Mutations of a nanobody against a DUF695 domain-containing protein

A phenylalanine projected from a strand into the chosen site on the target, a DUF695 domain-containing protein from Cytophagales. Around it lay a loop bearing histidine and arginine and a stretch carrying glutamates. All structures and binding effects described here were computed, not measured, and may be mistaken.

Target sequence: MWIASKNGFISIVQHRDMPDQVLLRARVKKDLESLFPSEEIIATPEADYGFRVFVSKEKAVEIISKQVMDIDYPNFKNAIAKIPNQRDKLDAYHDIWGVMWNYAKNQ

Starting nanobody sequence: EVQLQASGGGLVQAGGSLRLSCAASRSSYTILEMGWYRQAPGKQRELVASIIGENSKLYPDSVKGRFAISRDNAENTVYLQMNSLKPEDTAVYYCNTLLDNDKDFWGQGTQVTVSS

Residues were numbered sequentially along each chain, not by an antibody scheme. Initially, the binder's CDR1 reached target H15, R16, I42, E46 and R52, its CDR2 covered target F54, and its CDR3 met target R16, T44 and E46. Framework residues Y37 and L47 rested on target D17. Each mutant was made from, and compared with, the best design so far, called the parent.

1. The first mutation was Y to S at position 29 in CDR1, where the tyrosine had rested against target E46. The mutant was predicted to be better able to bind the target and became the parent. The serine formed a hydrogen bond to E46, suggesting that a small hydroxyl group suited this acidic residue better than an aromatic ring did.

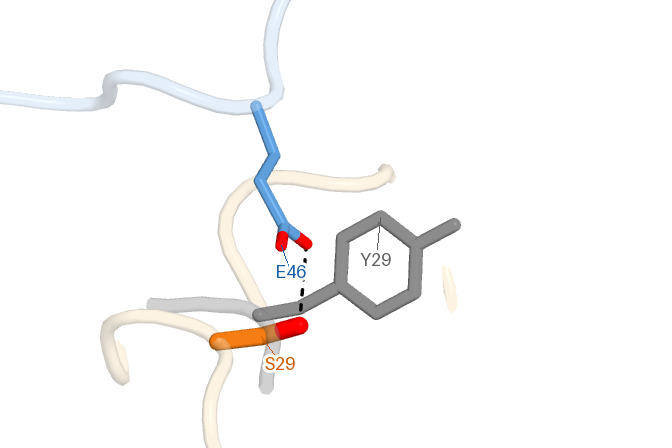
Y to S at position 29 beside target E46, with the old side chain gray, the new one orange and target residues blue. These views use one predicted model apiece and draw its polar contacts as dashes; a bond that most other predictions lack is treated as absent in the text.

2. S to T at position 28 in CDR1 was combined with L to W at position 98 in CDR3. The serine had grazed target E46, and the leucine had lain against target R16. The computed result was a loss in affinity, and the parent was kept. The tryptophan met target R16 and L23, while the threonine made no lasting contact. Binder S29 lost its hydrogen bond to target E46 and binder E33 its salt bridge to R16, which may have outweighed the new packing; neither mutation could be singled out.

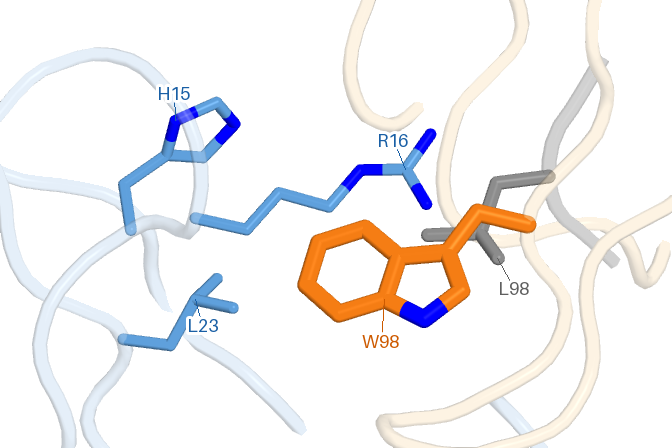
L to W at position 98, with target H15, R16 and L23.

3. G to D at position 53 altered a CDR2 glycine that only brushed target E40 and I42. This binder was expected to hold the target far worse than the parent did, and was discarded. No reliable complex emerged. A side chain may have crowded this spot, and its negative charge would have been unwelcome near E40.

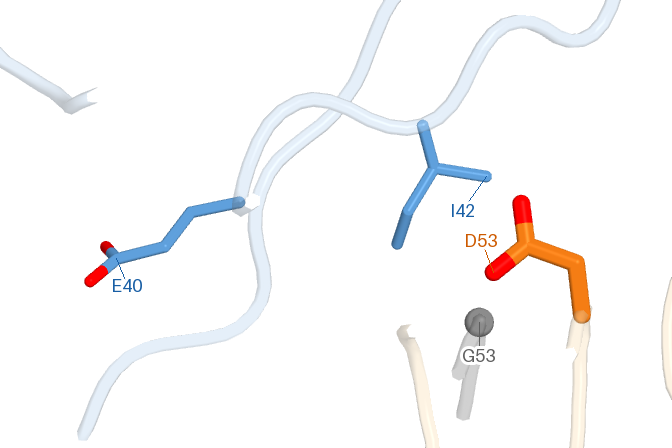
G to D at position 53, with target E40 and I42.

4. S to Y at position 56 enlarged a CDR2 residue that had lain against target F54. Set against the parent, the mutant was modelled as a much weaker binder and was not retained. The tyrosine met target E40, I42 and F54, but the nanobody shifted, losing the hydrogen bond from its S29 to target E46 and the packing of its L32 on target I42. In this background, the ring apparently fitted only at the expense of other contacts.

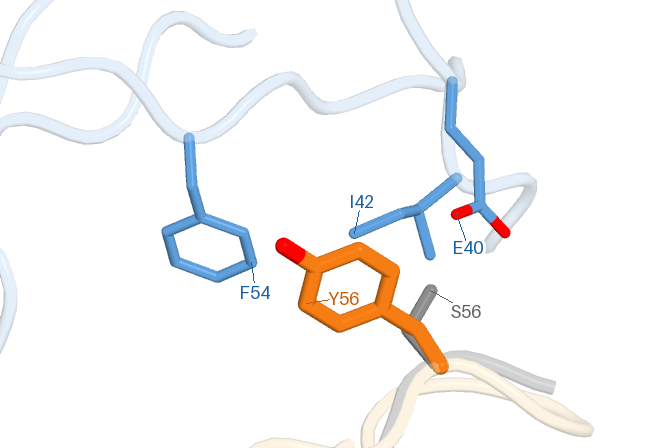
S to Y at position 56, with the old binder laid onto the new pose and target E40, I42 and F54 drawn.

5. I to L at position 52 was paired with G to F at position 53, both in CDR2. The isoleucine had pressed on target F54, and the glycine had lain at the edge of target E40 and I42. Predicted binding was far worse than the parent's, and the pair was dropped. The mutant could not be placed reliably. Crowding at position 53 would agree with mutant 3, although the leucine might also have contributed.

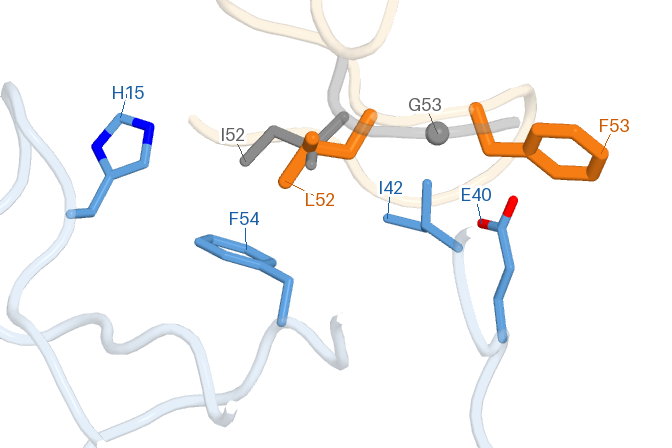
I to L at position 52 and G to F at position 53, laid onto the parent's pose, with target H15, E40, I42 and F54.

6. S to Y at position 56 was next combined with L to W at position 98, replacing residues that had touched target F54 and R16, respectively. The pair was predicted to leave the nanobody better able to bind, and this mutant became the parent. The tyrosine now lay against target Q21, F54 and V55, hydrogen bonding to Q21 and the backbone of target S56. The tryptophan packed against R16, and binder E33 lost its salt bridge to that arginine. Since the tyrosine alone had fared badly, the tryptophan probably favored a pose in which the ring could settle along the strands.

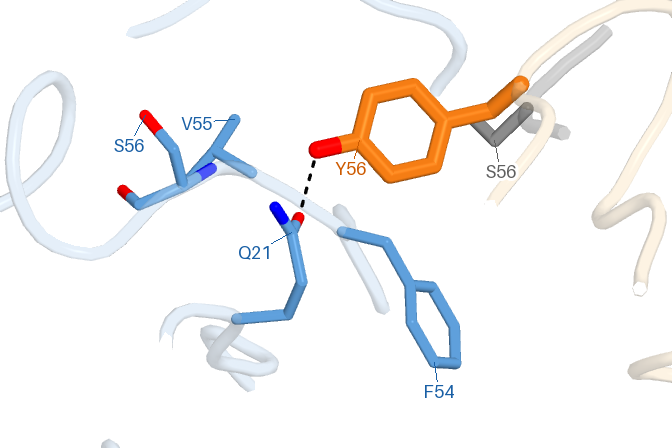
S to Y at position 56, with target Q21, F54, V55 and S56.

7. T to K at position 30 accompanied L to V at position 32, both in CDR1. The threonine had skimmed target A43 and P45, while the leucine had nestled against target I42, R52 and F54. The calculation indicated a large loss in affinity, so the parent stood. No dependable pose was found. Valine may have been too short to fill the leucine's place, or lysine too long for its own; the two effects were not separated.

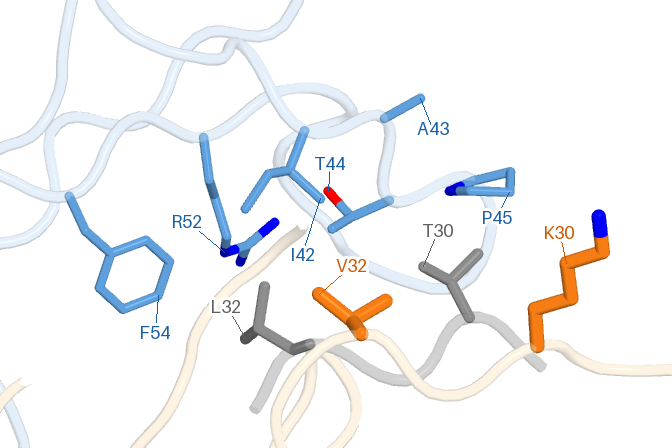
L to V at position 32 and T to K at position 30, laid onto the parent's pose, with target I42, A43, T44, P45, R52 and F54.

8. I to N at position 52 was made with D to S at position 100 in CDR3. The isoleucine had touched target F54; the aspartate had touched target T44 and E46, hydrogen bonding to the E46 backbone despite their like charges. This binder was expected to hold the target about as well as the parent, which was kept. The asparagine met target I42 and F54, and the serine retained T44 and hydrogen bonded to E46. Binder T30 gained bonds to E46 as binder S29 lost its own, so gains and losses may have cancelled.

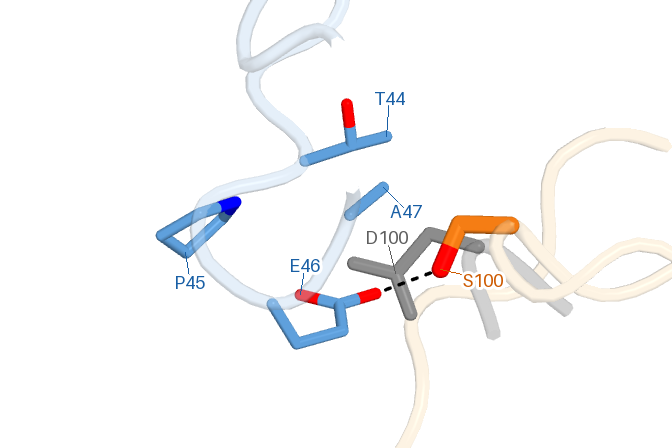
D to S at position 100, with target T44, P45, E46 and A47.

9. E to S at position 33 shortened a CDR1 residue that had hydrogen bonded to target H15. The mutant was modelled as a far weaker binder than the parent and was set aside. It had no well-defined position on the target. Serine presumably could not reach the histidine, and it also removed a negative charge from the vicinity of target R16.

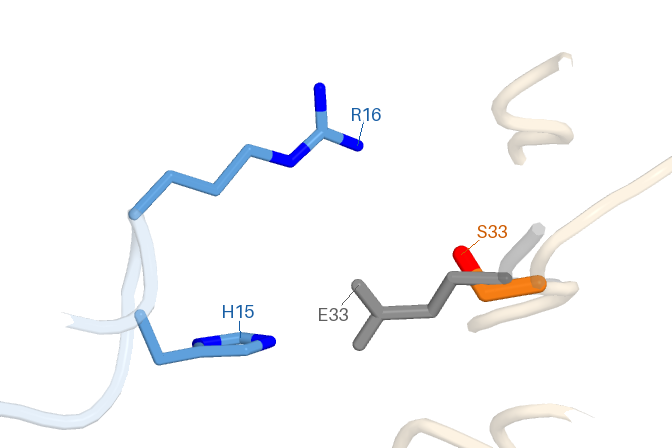
E to S at position 33, laid onto the parent's pose, with target H15 and R16.

10. G to A at position 53 was combined with D to W at position 100. The glycine had bordered target E40 and I42, and the aspartate had engaged target T44 and E46. Relative to the parent, the mutant was predicted to bind worse and went no further. The alanine found no steady partner, and binder E54 lost its backbone hydrogen bond with E40. The tryptophan lay against target E46 and A47 without the aspartate's hydrogen bond. Either loss could have been responsible.

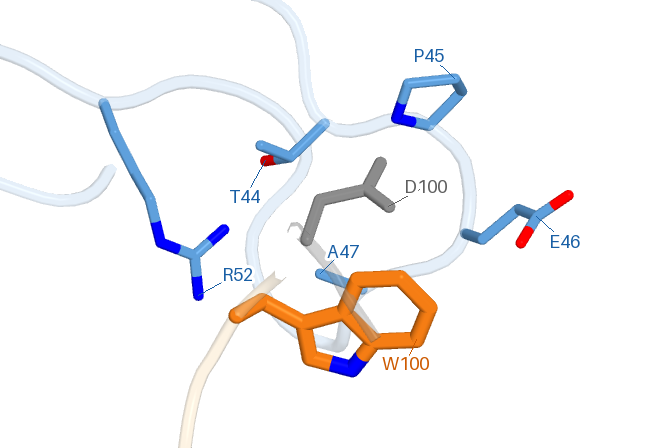
D to W at position 100, with target T44, P45, E46, A47 and R52.

11. S to T at position 28 was then made alone, at a serine that had no persistent target contact in this parent. The mutation was predicted to leave the nanobody far less able to bind, and was rejected. The threonine also made no steady contact, but binder S29 and D100 lost their hydrogen bonds to target E46, and D100 paired with target R52. The branched side chain may have disturbed CDR1 indirectly, as the S29 bond had also vanished in mutant 2.

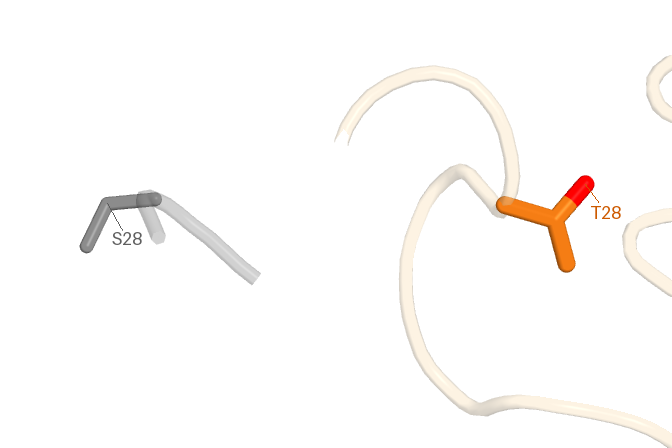
S to T at position 28, with the old binder laid onto the new pose and no target residue close enough to be drawn.

12. N to S at position 55 changed a CDR2 residue that by now only grazed target E40. The computed affinity was essentially unchanged, and the parent was retained. The serine was equally peripheral, which probably explained why either small polar residue would serve.

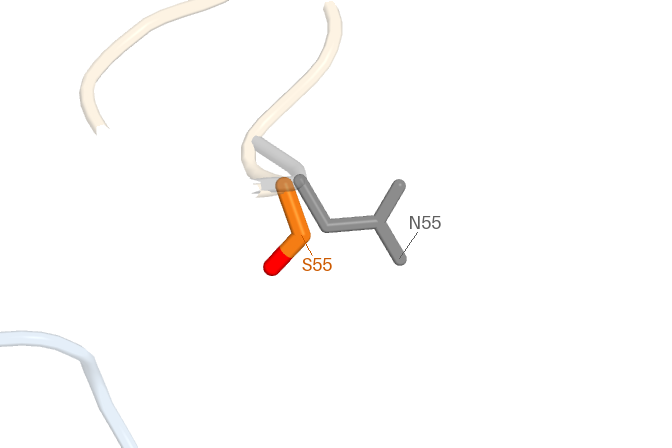
N to S at position 55, with no target residue close enough to be drawn.

13. Y to R at position 56 was paired with N to Q at position 96 in CDR3. The tyrosine had spanned target Q21, F54, V55 and S56, and the asparagine had hydrogen bonded to target R16. This binder was expected to hold the target less well than the parent and was not adopted. The arginine kept contact with Q21, F54 and V55 and formed a salt bridge with target E39, whereas the glutamine scarcely reached R16. The new salt bridge apparently did not repay the loss of the ring, the R16 bond, or both.

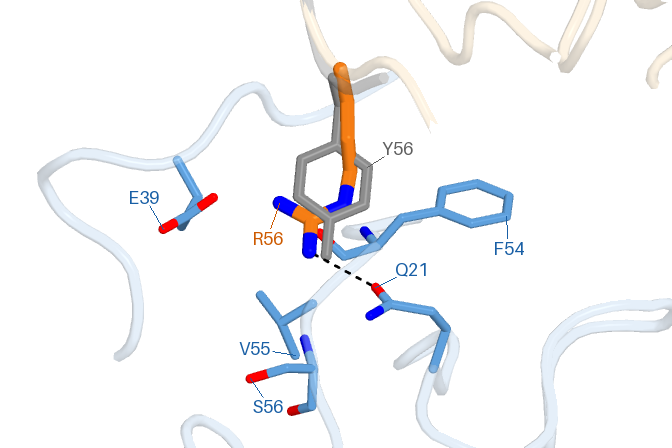
Y to R at position 56, with target Q21, E39, F54, V55 and S56.

14. D to Y at position 104 replaced a CDR3 aspartate that had formed a salt bridge with target R16. Against the parent, the mutant was modelled as a weaker binder, and the aspartate stayed. The tyrosine still leaned on R16, but packing seemed an incomplete substitute for an opposite charge.

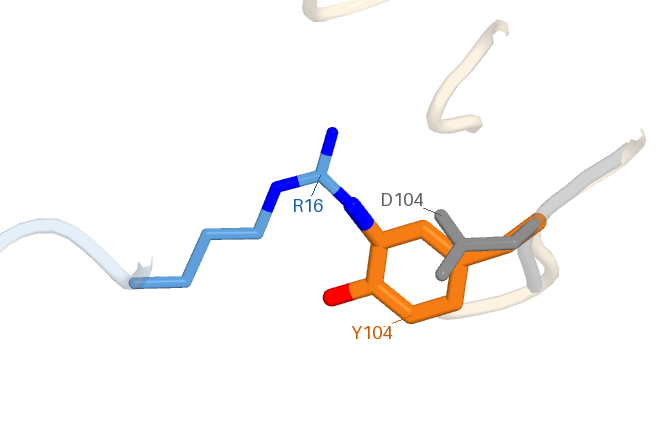
D to Y at position 104, with target R16.

15. W to R at position 98 exchanged the ring that had lain against target R16. Predicted binding fell far below the parent's, and the mutant was discarded. No credible complex was obtained. Leucine and tryptophan had both offered R16 a largely nonpolar surface, whereas a second arginine would probably have repelled it.

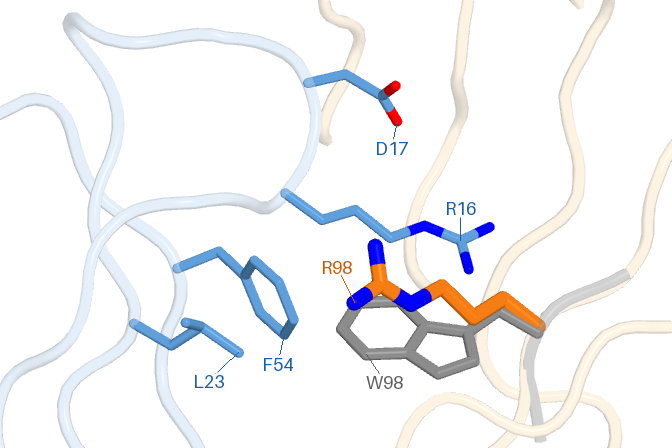
W to R at position 98, laid onto the parent's pose, with target R16, D17, L23 and F54.

16. L to M at position 32 was combined with Y to M at position 59 in CDR2. The leucine had contacted target I42, R52 and F54, and the tyrosine had brushed target M18. The mutant was predicted to be about as able to bind as the parent, which remained in place. Binder M32 met target T44 and F54, M59 stayed marginal, and W98 gained packing against target L23 and F54. A flexible hydrophobic side chain thus seemed acceptable at position 32.

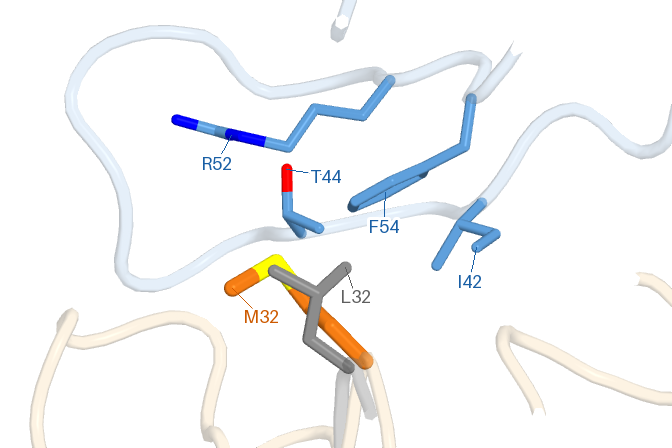
L to M at position 32, with target I42, T44, R52 and F54.

17. D to N at position 100 neutralized the aspartate that had touched target T44 and bonded to the backbone of target E46. The calculation gave a loss in affinity, and the parent was kept. The asparagine lay against target T44 and A47 but no longer bonded to E46. That hydrogen bond may have mattered more than relief from like charges, since the serine of mutant 8 had kept a bond to E46, while the tryptophan of mutant 10 had not.

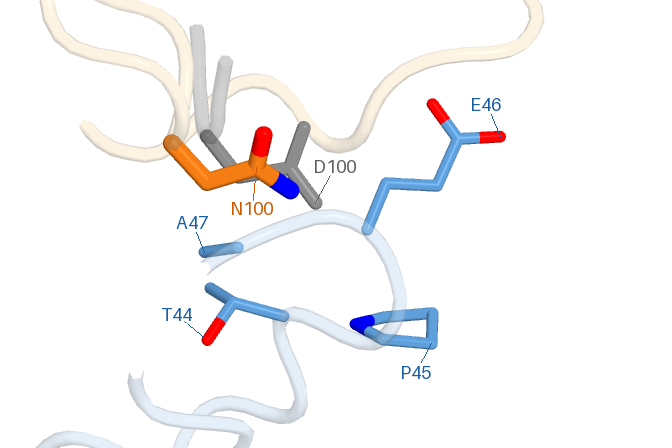
D to N at position 100, with target T44, P45, E46 and A47.

18. Y to N at position 56 removed the ring that had covered target Q21, F54 and V55 and bonded to Q21 and the target S56 backbone. This binder was expected to hold the target far worse than the parent did, and was dropped. The asparagine made only a hydrogen bond to the F54 backbone. With W98 present, this position appeared to need a side chain large enough to lie across the strands, as the arginine of mutant 13 had done.

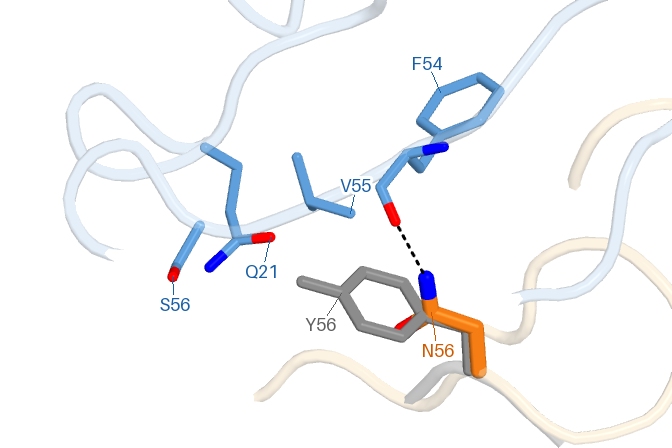
Y to N at position 56, with target Q21, F54, V55 and S56.

19. D to S at position 104 shortened the binder's salt-bridge partner for target R16. The mutant was modelled as a much weaker binder than the parent and was not kept. The serine had no stable target contact, and although binder E33 regained its salt bridge to R16, binder E54 lost its bond to target E40. Serine offered neither the aspartate's charge nor the tyrosine's packing, which probably accounted for the larger penalty.

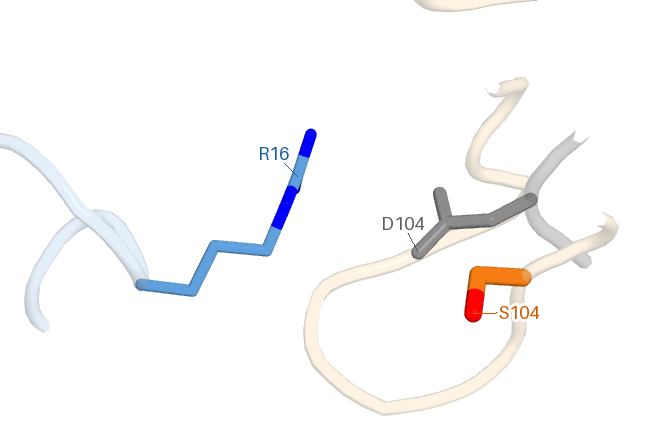
D to S at position 104, with target R16.

The best design overall was mutant 6, carrying Y to S at position 29, S to Y at position 56 and L to W at position 98. It was predicted to bind far better than the starting nanobody, although its modelled interface was only moderately certain.

Final nanobody sequence: EVQLQASGGGLVQAGGSLRLSCAASRSSSTILEMGWYRQAPGKQRELVASIIGENYKLYPDSVKGRFAISRDNAENTVYLQMNSLKPEDTAVYYCNTWLDNDKDFWGQGTQVTVSS

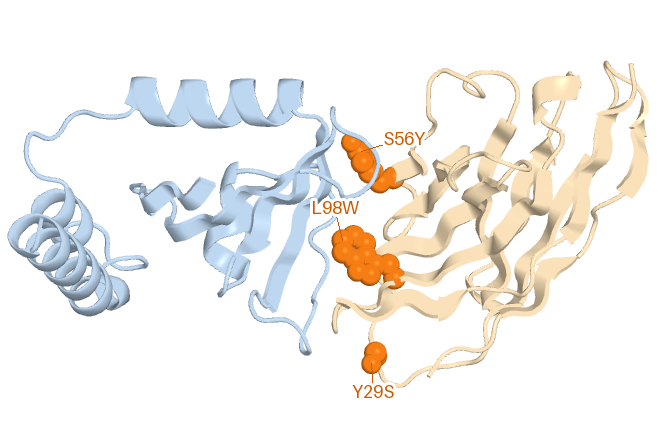
The whole final complex, with the target pale blue, the binder pale orange and the side chains that differ from the start as orange spheres.

The predictions favored a binder that surrounded target R16 with an aspartate at position 104, a tryptophan at 98 and a hydrogen-bonding asparagine at 96, while a glutamate at 33 reached target H15. Over target Q21, F54 and V55, they favored a tyrosine at 56, provided that W98 accompanied it, with leucine or methionine at 32 covering F54 as well. Target E46 was best met by small hydrogen-bonding residues, serine at 29 and aspartate or possibly serine at 100. Positions 55 and 59 appeared tolerant. The predictions argued against a positive charge at 98, against shortening residues 33, 56 or 104, and against replacing S28 with threonine or G53 with anything tried, even though those two binder residues scarcely touched the target.